Engineer: The target is a helix-turn-helix domain-containing protein, and the binder is a nanobody facing a site made mostly of helices and loops.

Target sequence: MPALVTAQDAAHYTGRPVGTIWRWASEGRITRYGTGRNVRYDVMEMTPRTFDEWTGEVVPGEPPPLPERAPRAA

Starting nanobody: QLQLVESGGGLVQPGGSLRLSCEASGFIVSNYIMAWYRQAPGKQRELVAFILNFGVTIYADSVKGRFTISRDNAKNTVYLQMNSLRPEDTAIYYCAKVITGFNRGAYHYWGKGTPVTVSS

Predicted structure:
């Protein structure tokens, strides 16, 4: 079951810039739902940021893997 | 040992309200996505609401405006306030801890469920 959020919420969840969320979608690492301003992303596919409690530093979530077979027709 | 104990389910008439509780032990709820799902007889378990670890909430379209997910970090408890209940809201409601990014998907740790019946 997907947890659909905006690119901005996905960026906050992962600790990554919003442009990184867009790149992950274009690379096929994550699924894009909808079009235009209604585009949403499923945070179930993404690793959350973590918090180093002794330093207070945020460690971004690891990028999702590239798909095994690159789409040639896309 | 991880435990999720749901409570607050029951029988209610259409238009009524219920508040479900999910008391967690063995982990801190504010560190994870917590969720409510529901499953009606003969149907797949479906999302009702998520609350992200930083507090953003996400709702299924069928419950937006009627249901509110929240949490009380001091009590390590997640809530679902259900208002304007309809017969189609009849289901077993499950609390879940959600671990995301596992092989491009998620792992859920499920509670036992609490039944909700909306009927005249």
């Amino acid at each position: 079951m997907p947890a659909l959020v905006t690119a901005q919420d996905a960026a906050h969840y992962t600790g990554r810039p919003v442009g990184t969320i867009w790149r992950w979608a274009s690379e096929g690492r994550i699924t894009r739902y909808g079009t235009g301003r209604n585009v949403r992303y499923d945070v179930m596919e993404m690793t959350p940021r973590t918090f180093d409690e002794w330093t207070g530093e945020v460690v971004p979530g690891e990028p999702p893997p590239l798909p095994e077979r690159a789409p040639r027709a896309a | 040992q991880l435990q999720l104990v749901e409570s607050g389910g029951g029988l209610v008439q259409p238009g009524g309200s219920l508040r479900l509780s999910c008391e967690a032990s063995g982990f801190i709820v504010s560190n994870y996505i917590m969720a409510w799902y529901r499953q009606a007889p003969g149907k797949q378990r479906e999302l009702v609401a998520f609350i992200l670890n930083f507090g953003v909430t996400i709702y299924a379209d069928s419950v937006k405006g009627r249901f509110t997910i929240s949490r009380d970090n001091a009590k390590n408890t997640v809530y679902l306030q259900m208002n304007s209940l309809r017969p189609e809201d009849t289901a077993i409601y499950y609390c879940a801890k959600v671990i995301t990014g596992f092989n491009r998907g998620a792992y859920h740790y499920w509670g036992k469920g609490t039944p909700v019946t909306v009927s005249s």

Analyst: Every structure and outcome here is computed, with nothing measured in a lab. Numbering runs sequentially along each chain, not by an antibody scheme. Each variant is compared with the parent, the best design so far.

Engineer: Take the binder mutations I58V and R104A. I58 in CDR2 rests against target A3 and V5, while R104 in CDR3 hydrogen-bonds to the target's G28 backbone and touches P65. How does this variant stack up against the parent?

Analyst: Behind it on predicted binding, with no reliable placement on the target. Alanine cannot supply arginine's hydrogen bond, a plausible cost, though either mutation could be responsible.

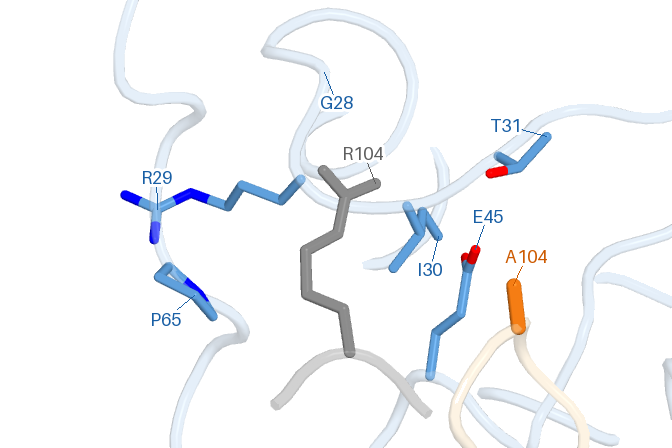
R104A overlaid on the parent's pose, with the old side chain gray, the new one orange, and target residues including G28 and P65 blue. The close-ups each come from a single predicted structure, whose polar contacts are dashed; some don't hold up in repeat predictions, and the text doesn't count them.

Engineer: I33 in CDR1 leans on target Y13. Is I33R with R104G harmful or helpful to the complex?

Analyst: Very harmful, the prediction says, and the pose is uncertain. Putting a charge against the tyrosine ring while stripping away the R104 side chain may disturb separate parts of the interface.

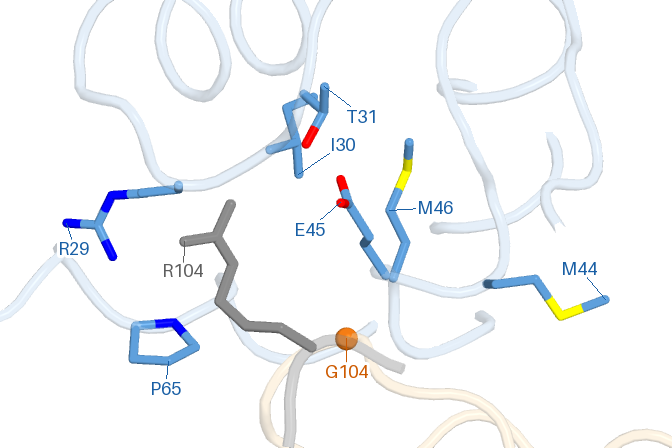
R104G on the parent's pose, near target R29, E45 and P65.

Engineer: In CDR3, T100 hydrogen-bonds to target Y13 and the M46 backbone and touches V43 and M44. G101 pairs backbone to backbone with target M44 and M46. Where does T100I with G101H land?

Analyst: Below the parent in the modelling, without a dependable pose. Isoleucine lacks threonine's hydroxyl, and histidine may crowd the close approach that glycine allows.

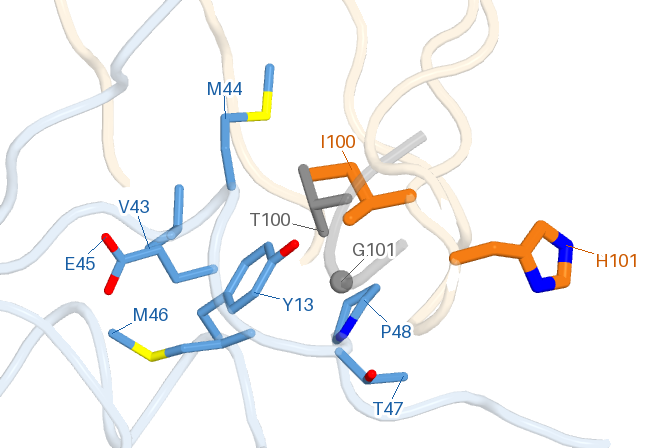
T100I and G101H beside target Y13, M44 and M46.

Engineer: F50 in CDR2 contacts target A3 and M44, and G105 in CDR3 grazes target M44 and E45. True or false: F50L with G105K would cost some binding.

Analyst: False; predicted binding improves, and this variant becomes the parent. L50 keeps only target A3, and K105 just brushes M44. These contacts don't explain the gain.

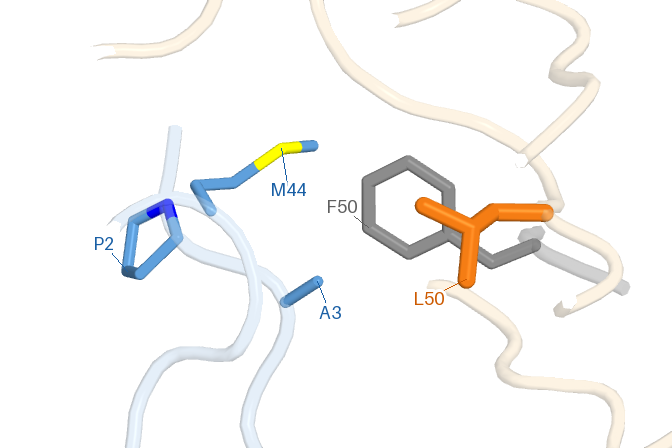
F50L with target P2, A3 and M44.

Engineer: Beside that lightly engaged K105, A106 sits against target M44. Does the variant with K105I and A106K bind less well than the parent?

Analyst: Yes, it is predicted to bind far less well. No clear pose emerges. A long, charged lysine probably fits poorly where alanine's methyl meets methionine.

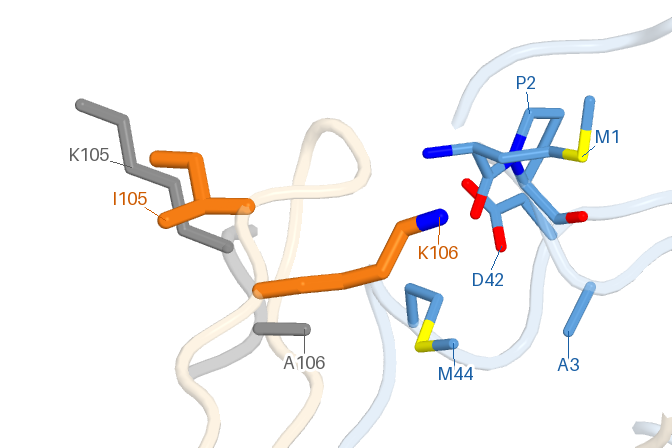
K105I and A106K on the parent's pose, near target D42 and M44.

Engineer: The G101 backbone now hydrogen-bonds to target M44 and T47, while K105 skims M44. How does G101V with K105M stack up?

Analyst: Far behind the parent in predicted binding, with its placement unresolved. Branched valine may hold the backbones too far apart to hydrogen-bond.

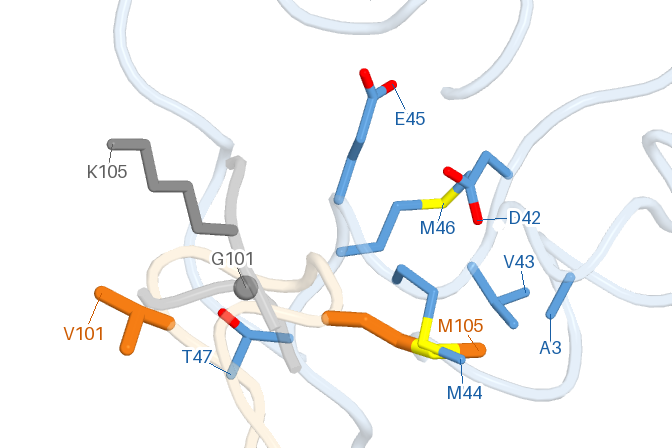
G101V and K105M on the parent's pose, near target M44, M46 and T47.

Engineer: In CDR2, F54 lies against target H12 and Y13, and V56 hardly reaches target D9. Is F54A with V56H harmful or helpful?

Analyst: Neither; it is modelled as roughly neutral, so the parent stays. A54 has no lasting contact, but H56 meets target H12, binder I33 reaches target P48, and binder I58 reaches target D9. That new packing may offset the lost phenyl ring.

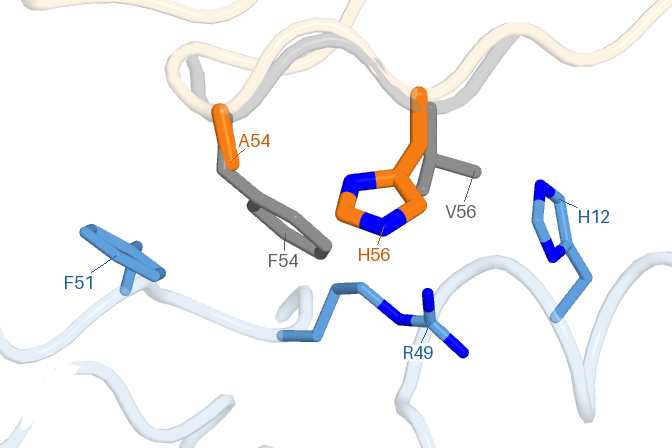
F54A and V56H near target H12, R49 and F51, with the parent overlaid on the new pose.

Engineer: I33 touches target Y13, and V98 in CDR3 touches target M44. Where does I33D with V98S land?

Analyst: Below the parent, in a shifted predicted pose. D33 hydrogen-bonds to target Y13 and contacts both it and P48, while S98 finds no steady partner. Binder N31, Y32 and I58 pick up target F51, T50 and M1, respectively. However, R104 loses its bond to the target's R29 backbone, and A106 leaves target M44. The new contacts apparently don't repay those losses.

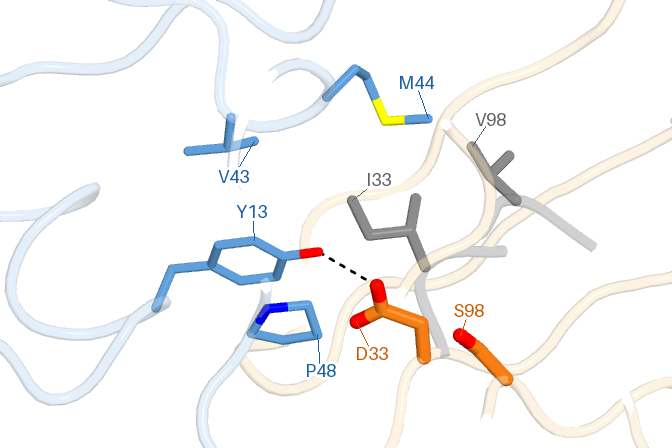
I33D and V98S with target Y13, M44 and P48.

Engineer: L50 contacts target A3, and I58 covers target A3 and V5. True or false: L50F with I58S would cost binding.

Analyst: False; the predicted gain is large, and this becomes the parent, with K105 retained. F50 now covers target A3 and V5, while S58 only grazes L4. Binder I33 adds target V43, and V98 eases off target M44. A small serine may let the aromatic ring take over this nonpolar patch, though neither mutation is tested alone.

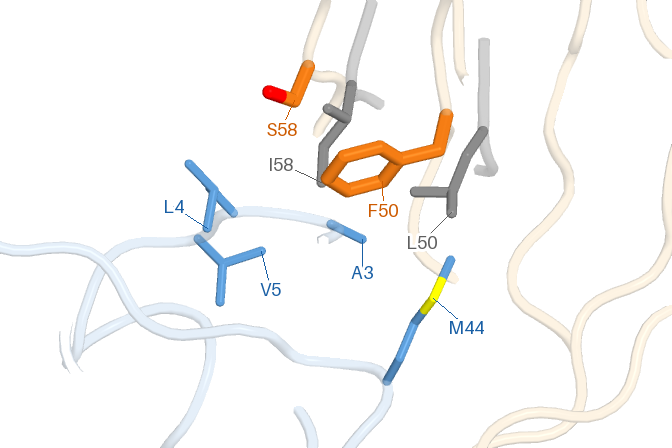
L50F and I58S with target A3, L4 and V5.

Engineer: With F50 on that patch, the G101 backbone bonds to target M44, M46 and T47. Does F50H with G101Q bind less well?

Analyst: Yes, far less well by prediction, and no pose is trustworthy. Histidine is more polar than the patch seems to prefer, and glutamine may obstruct the backbone pairing.

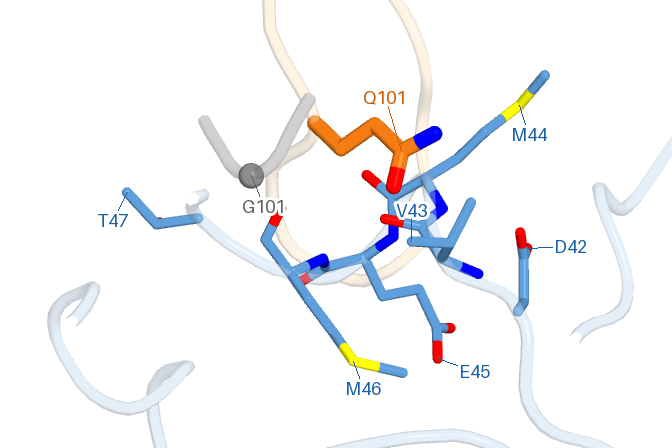
G101Q on the parent's pose, near target M44, M46 and T47.

Engineer: F50M changes the same ring, and N103R replaces a CDR3 residue that brushes target P65. How does that pair stack up?

Analyst: Far behind the parent in the prediction, with no settled arrangement. Flexible methionine may not replace a flat ring, but the added arginine could also be responsible.

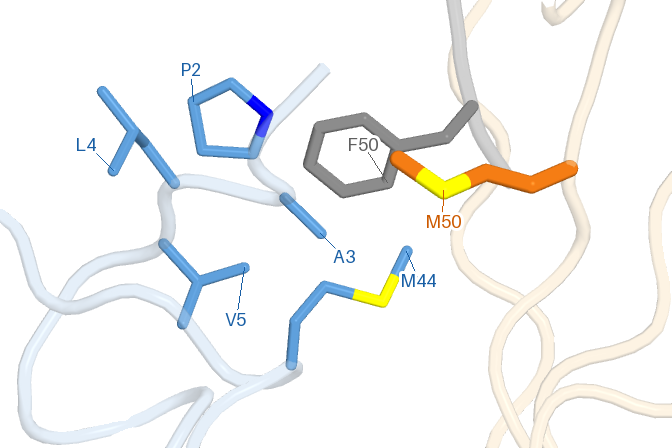
F50M with target A3, V5 and M44.

Engineer: I33 nestles against target Y13 and V43, and V98 scarcely meets target M44. Is I33M with V98F harmful or helpful?

Analyst: Very harmful, as modelled. M33 contacts target A3, Y13 and M44, and F98 also meets M44. Binder L52 and R104 gain target Y13 and I30, respectively. Yet T100 loses its hydrogen bond to target Y13 and its packing against V43 and M44, suggesting that the added bulk displaces something more valuable.

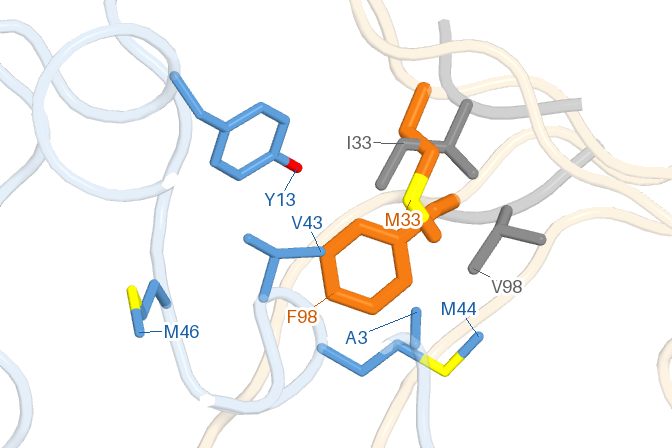
I33M and V98F with target Y13, V43 and M44.

Engineer: In this parent, R104 hydrogen-bonds to target T31 and the G28 and R29 backbones, forms a salt bridge with E45, and lies along R29, E45, P64 and P65. V56 touches target D9. Where does V56G with R104Q land?

Analyst: Far below the parent in predicted binding. G56 disengages, and Q104 keeps only the target's R29 backbone and P65. Binder V98 replaces H108 against target M44. Shorter, neutral glutamine cannot form the salt bridge, which likely contributes.

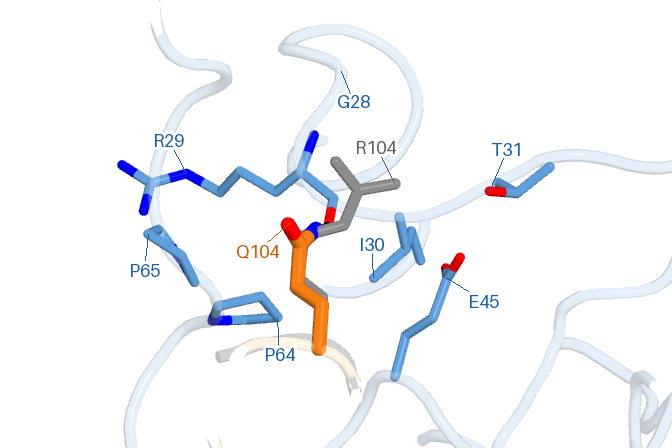
R104Q with target R29, E45 and P65.

Engineer: R104E alters that same network, and H108W changes a CDR3 contact with target M44. True or false: together they would cost binding.

Analyst: True, much of the predicted binding is lost, and the pose is unclear. Glutamate probably repels target E45, while tryptophan may be too bulky.

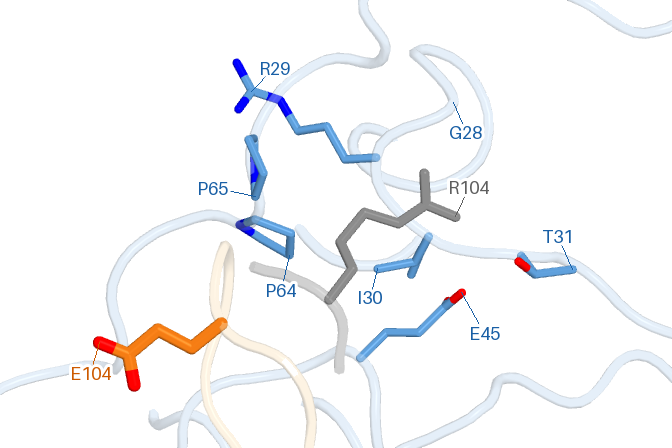
R104E on the parent's pose, near target R29, T31 and E45.

Engineer: N53 in CDR2 rests on target Y13. Does N53G with R104H bind less well?

Analyst: Yes, it is expected to bind far less well. G53 loses steady contact, and H104 retains only target P65. Binder S58 gains a hydrogen bond to the target's L4 backbone and V98 meets target M44, but I33 and T100 leave target V43, and F54 leaves target D9. Histidine likely lacks the reach and dependable charge to replace arginine.

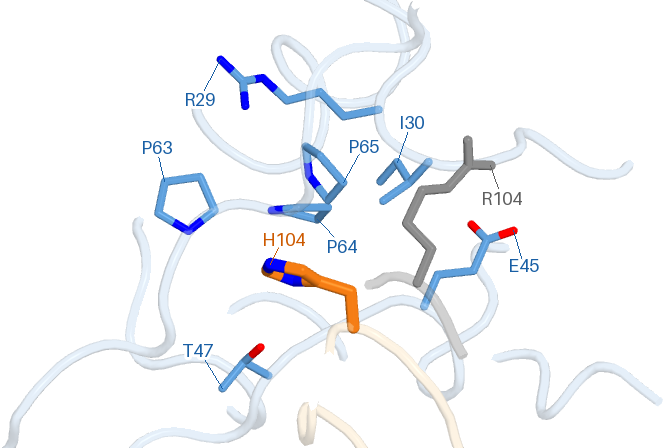
R104H with target R29, E45 and P65.

Engineer: S58 and N103 only skim target L4 and P65, respectively. How does S58M with N103S stack up?

Analyst: Far behind the parent in the modelling, with no convincing pose. Such faint original contacts don't explain this, although methionine might crowd binder F50.

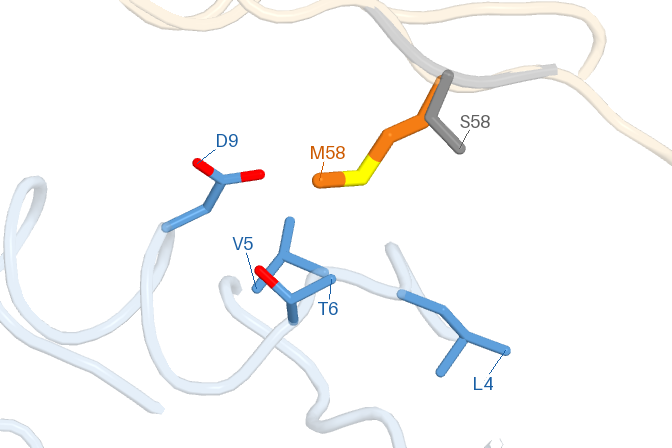
S58M on the parent's pose, near target L4, V5 and D9.

Engineer: F54 spans target D9, H12 and Y13, while T100 links target Y13 to the M46 backbone. Is F54S with T100M harmful or helpful?

Analyst: Very harmful to the predicted complex, whose geometry is uncertain. Since an earlier variant tolerates losing F54, albeit alongside V56H, the missing threonine hydroxyl is the stronger suspect.

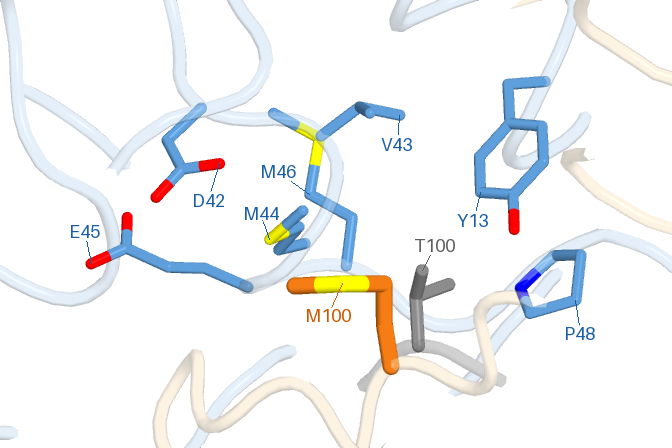
T100M on the parent's pose, near target Y13, V43 and M46.

Engineer: Where does T100M land when paired with N53L, which changes another neighbour of target Y13?

Analyst: Far below the parent by prediction, again without a reliable pose. The shared methionine suggests this spot needs a small hydrogen-bonding side chain, though neither variant isolates it.

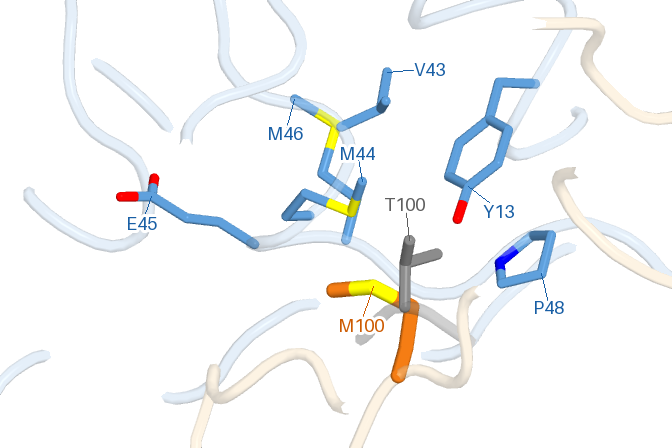
T100M with target Y13, M44 and M46.

Engineer: R104 holds its network around target E45, and K105 grazes target M44. Does R104I with K105I bind less well?

Analyst: Yes, computed binding is far weaker, and no placement is convincing. Isoleucine offers neither positive charge nor side-chain hydrogen bonds, so the network presumably collapses.

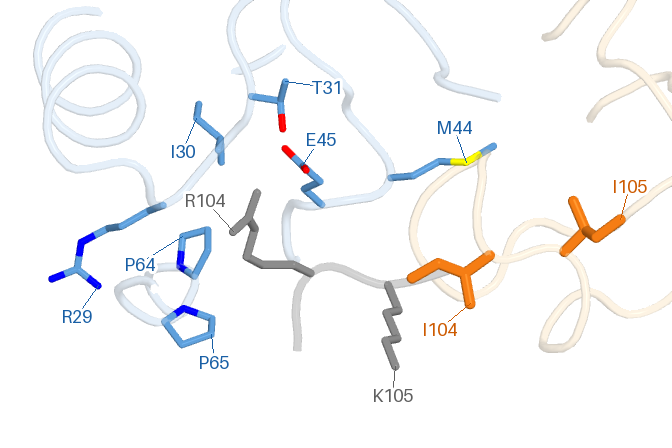
R104I and K105I on the parent's pose, near target T31, M44 and E45.

Engineer: Which design is best overall?

Analyst: The L50F and I58S variant, which differs from the start only by I58S and G105K. Its predicted binding is far better than the start's, with moderate confidence in the interface.

Its sequence: QLQLVESGGGLVQPGGSLRLSCEASGFIVSNYIMAWYRQAPGKQRELVAFILNFGVTSYADSVKGRFTISRDNAKNTVYLQMNSLRPEDTAIYYCAKVITGFNRKAYHYWGKGTPVTVSS

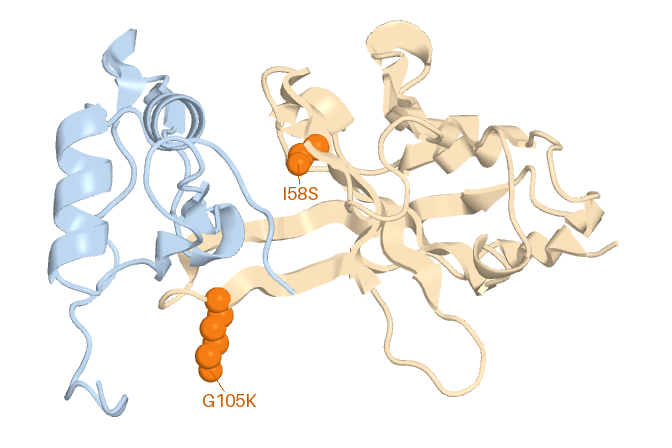
The whole final complex, with the target pale blue, the binder pale orange, and the I58S and G105K side chains as orange spheres.

Engineer: What does this target want from a binder?

Analyst: The mutations come in pairs, so individual preferences are inferred. In CDR3, the predictions favor a small hydroxyl-bearing T100 between target Y13 and M46, a bare G101 for backbone pairing, and a long, positive R104 reaching target G28, R29, T31 and E45. Small A106 and H108 cover target M44, with K105 alongside.

Elsewhere they favor aromatic F50 on target A3 and V5 together with small S58, and nonpolar I33 against target Y13 and V43. Binder positions 54 and 56 allow some exchange of packing near target H12. The predictions argue against bulk at binder positions 100 and 101, replacing R104, charge at 33 or 106, and enlarging 33 and 98 together.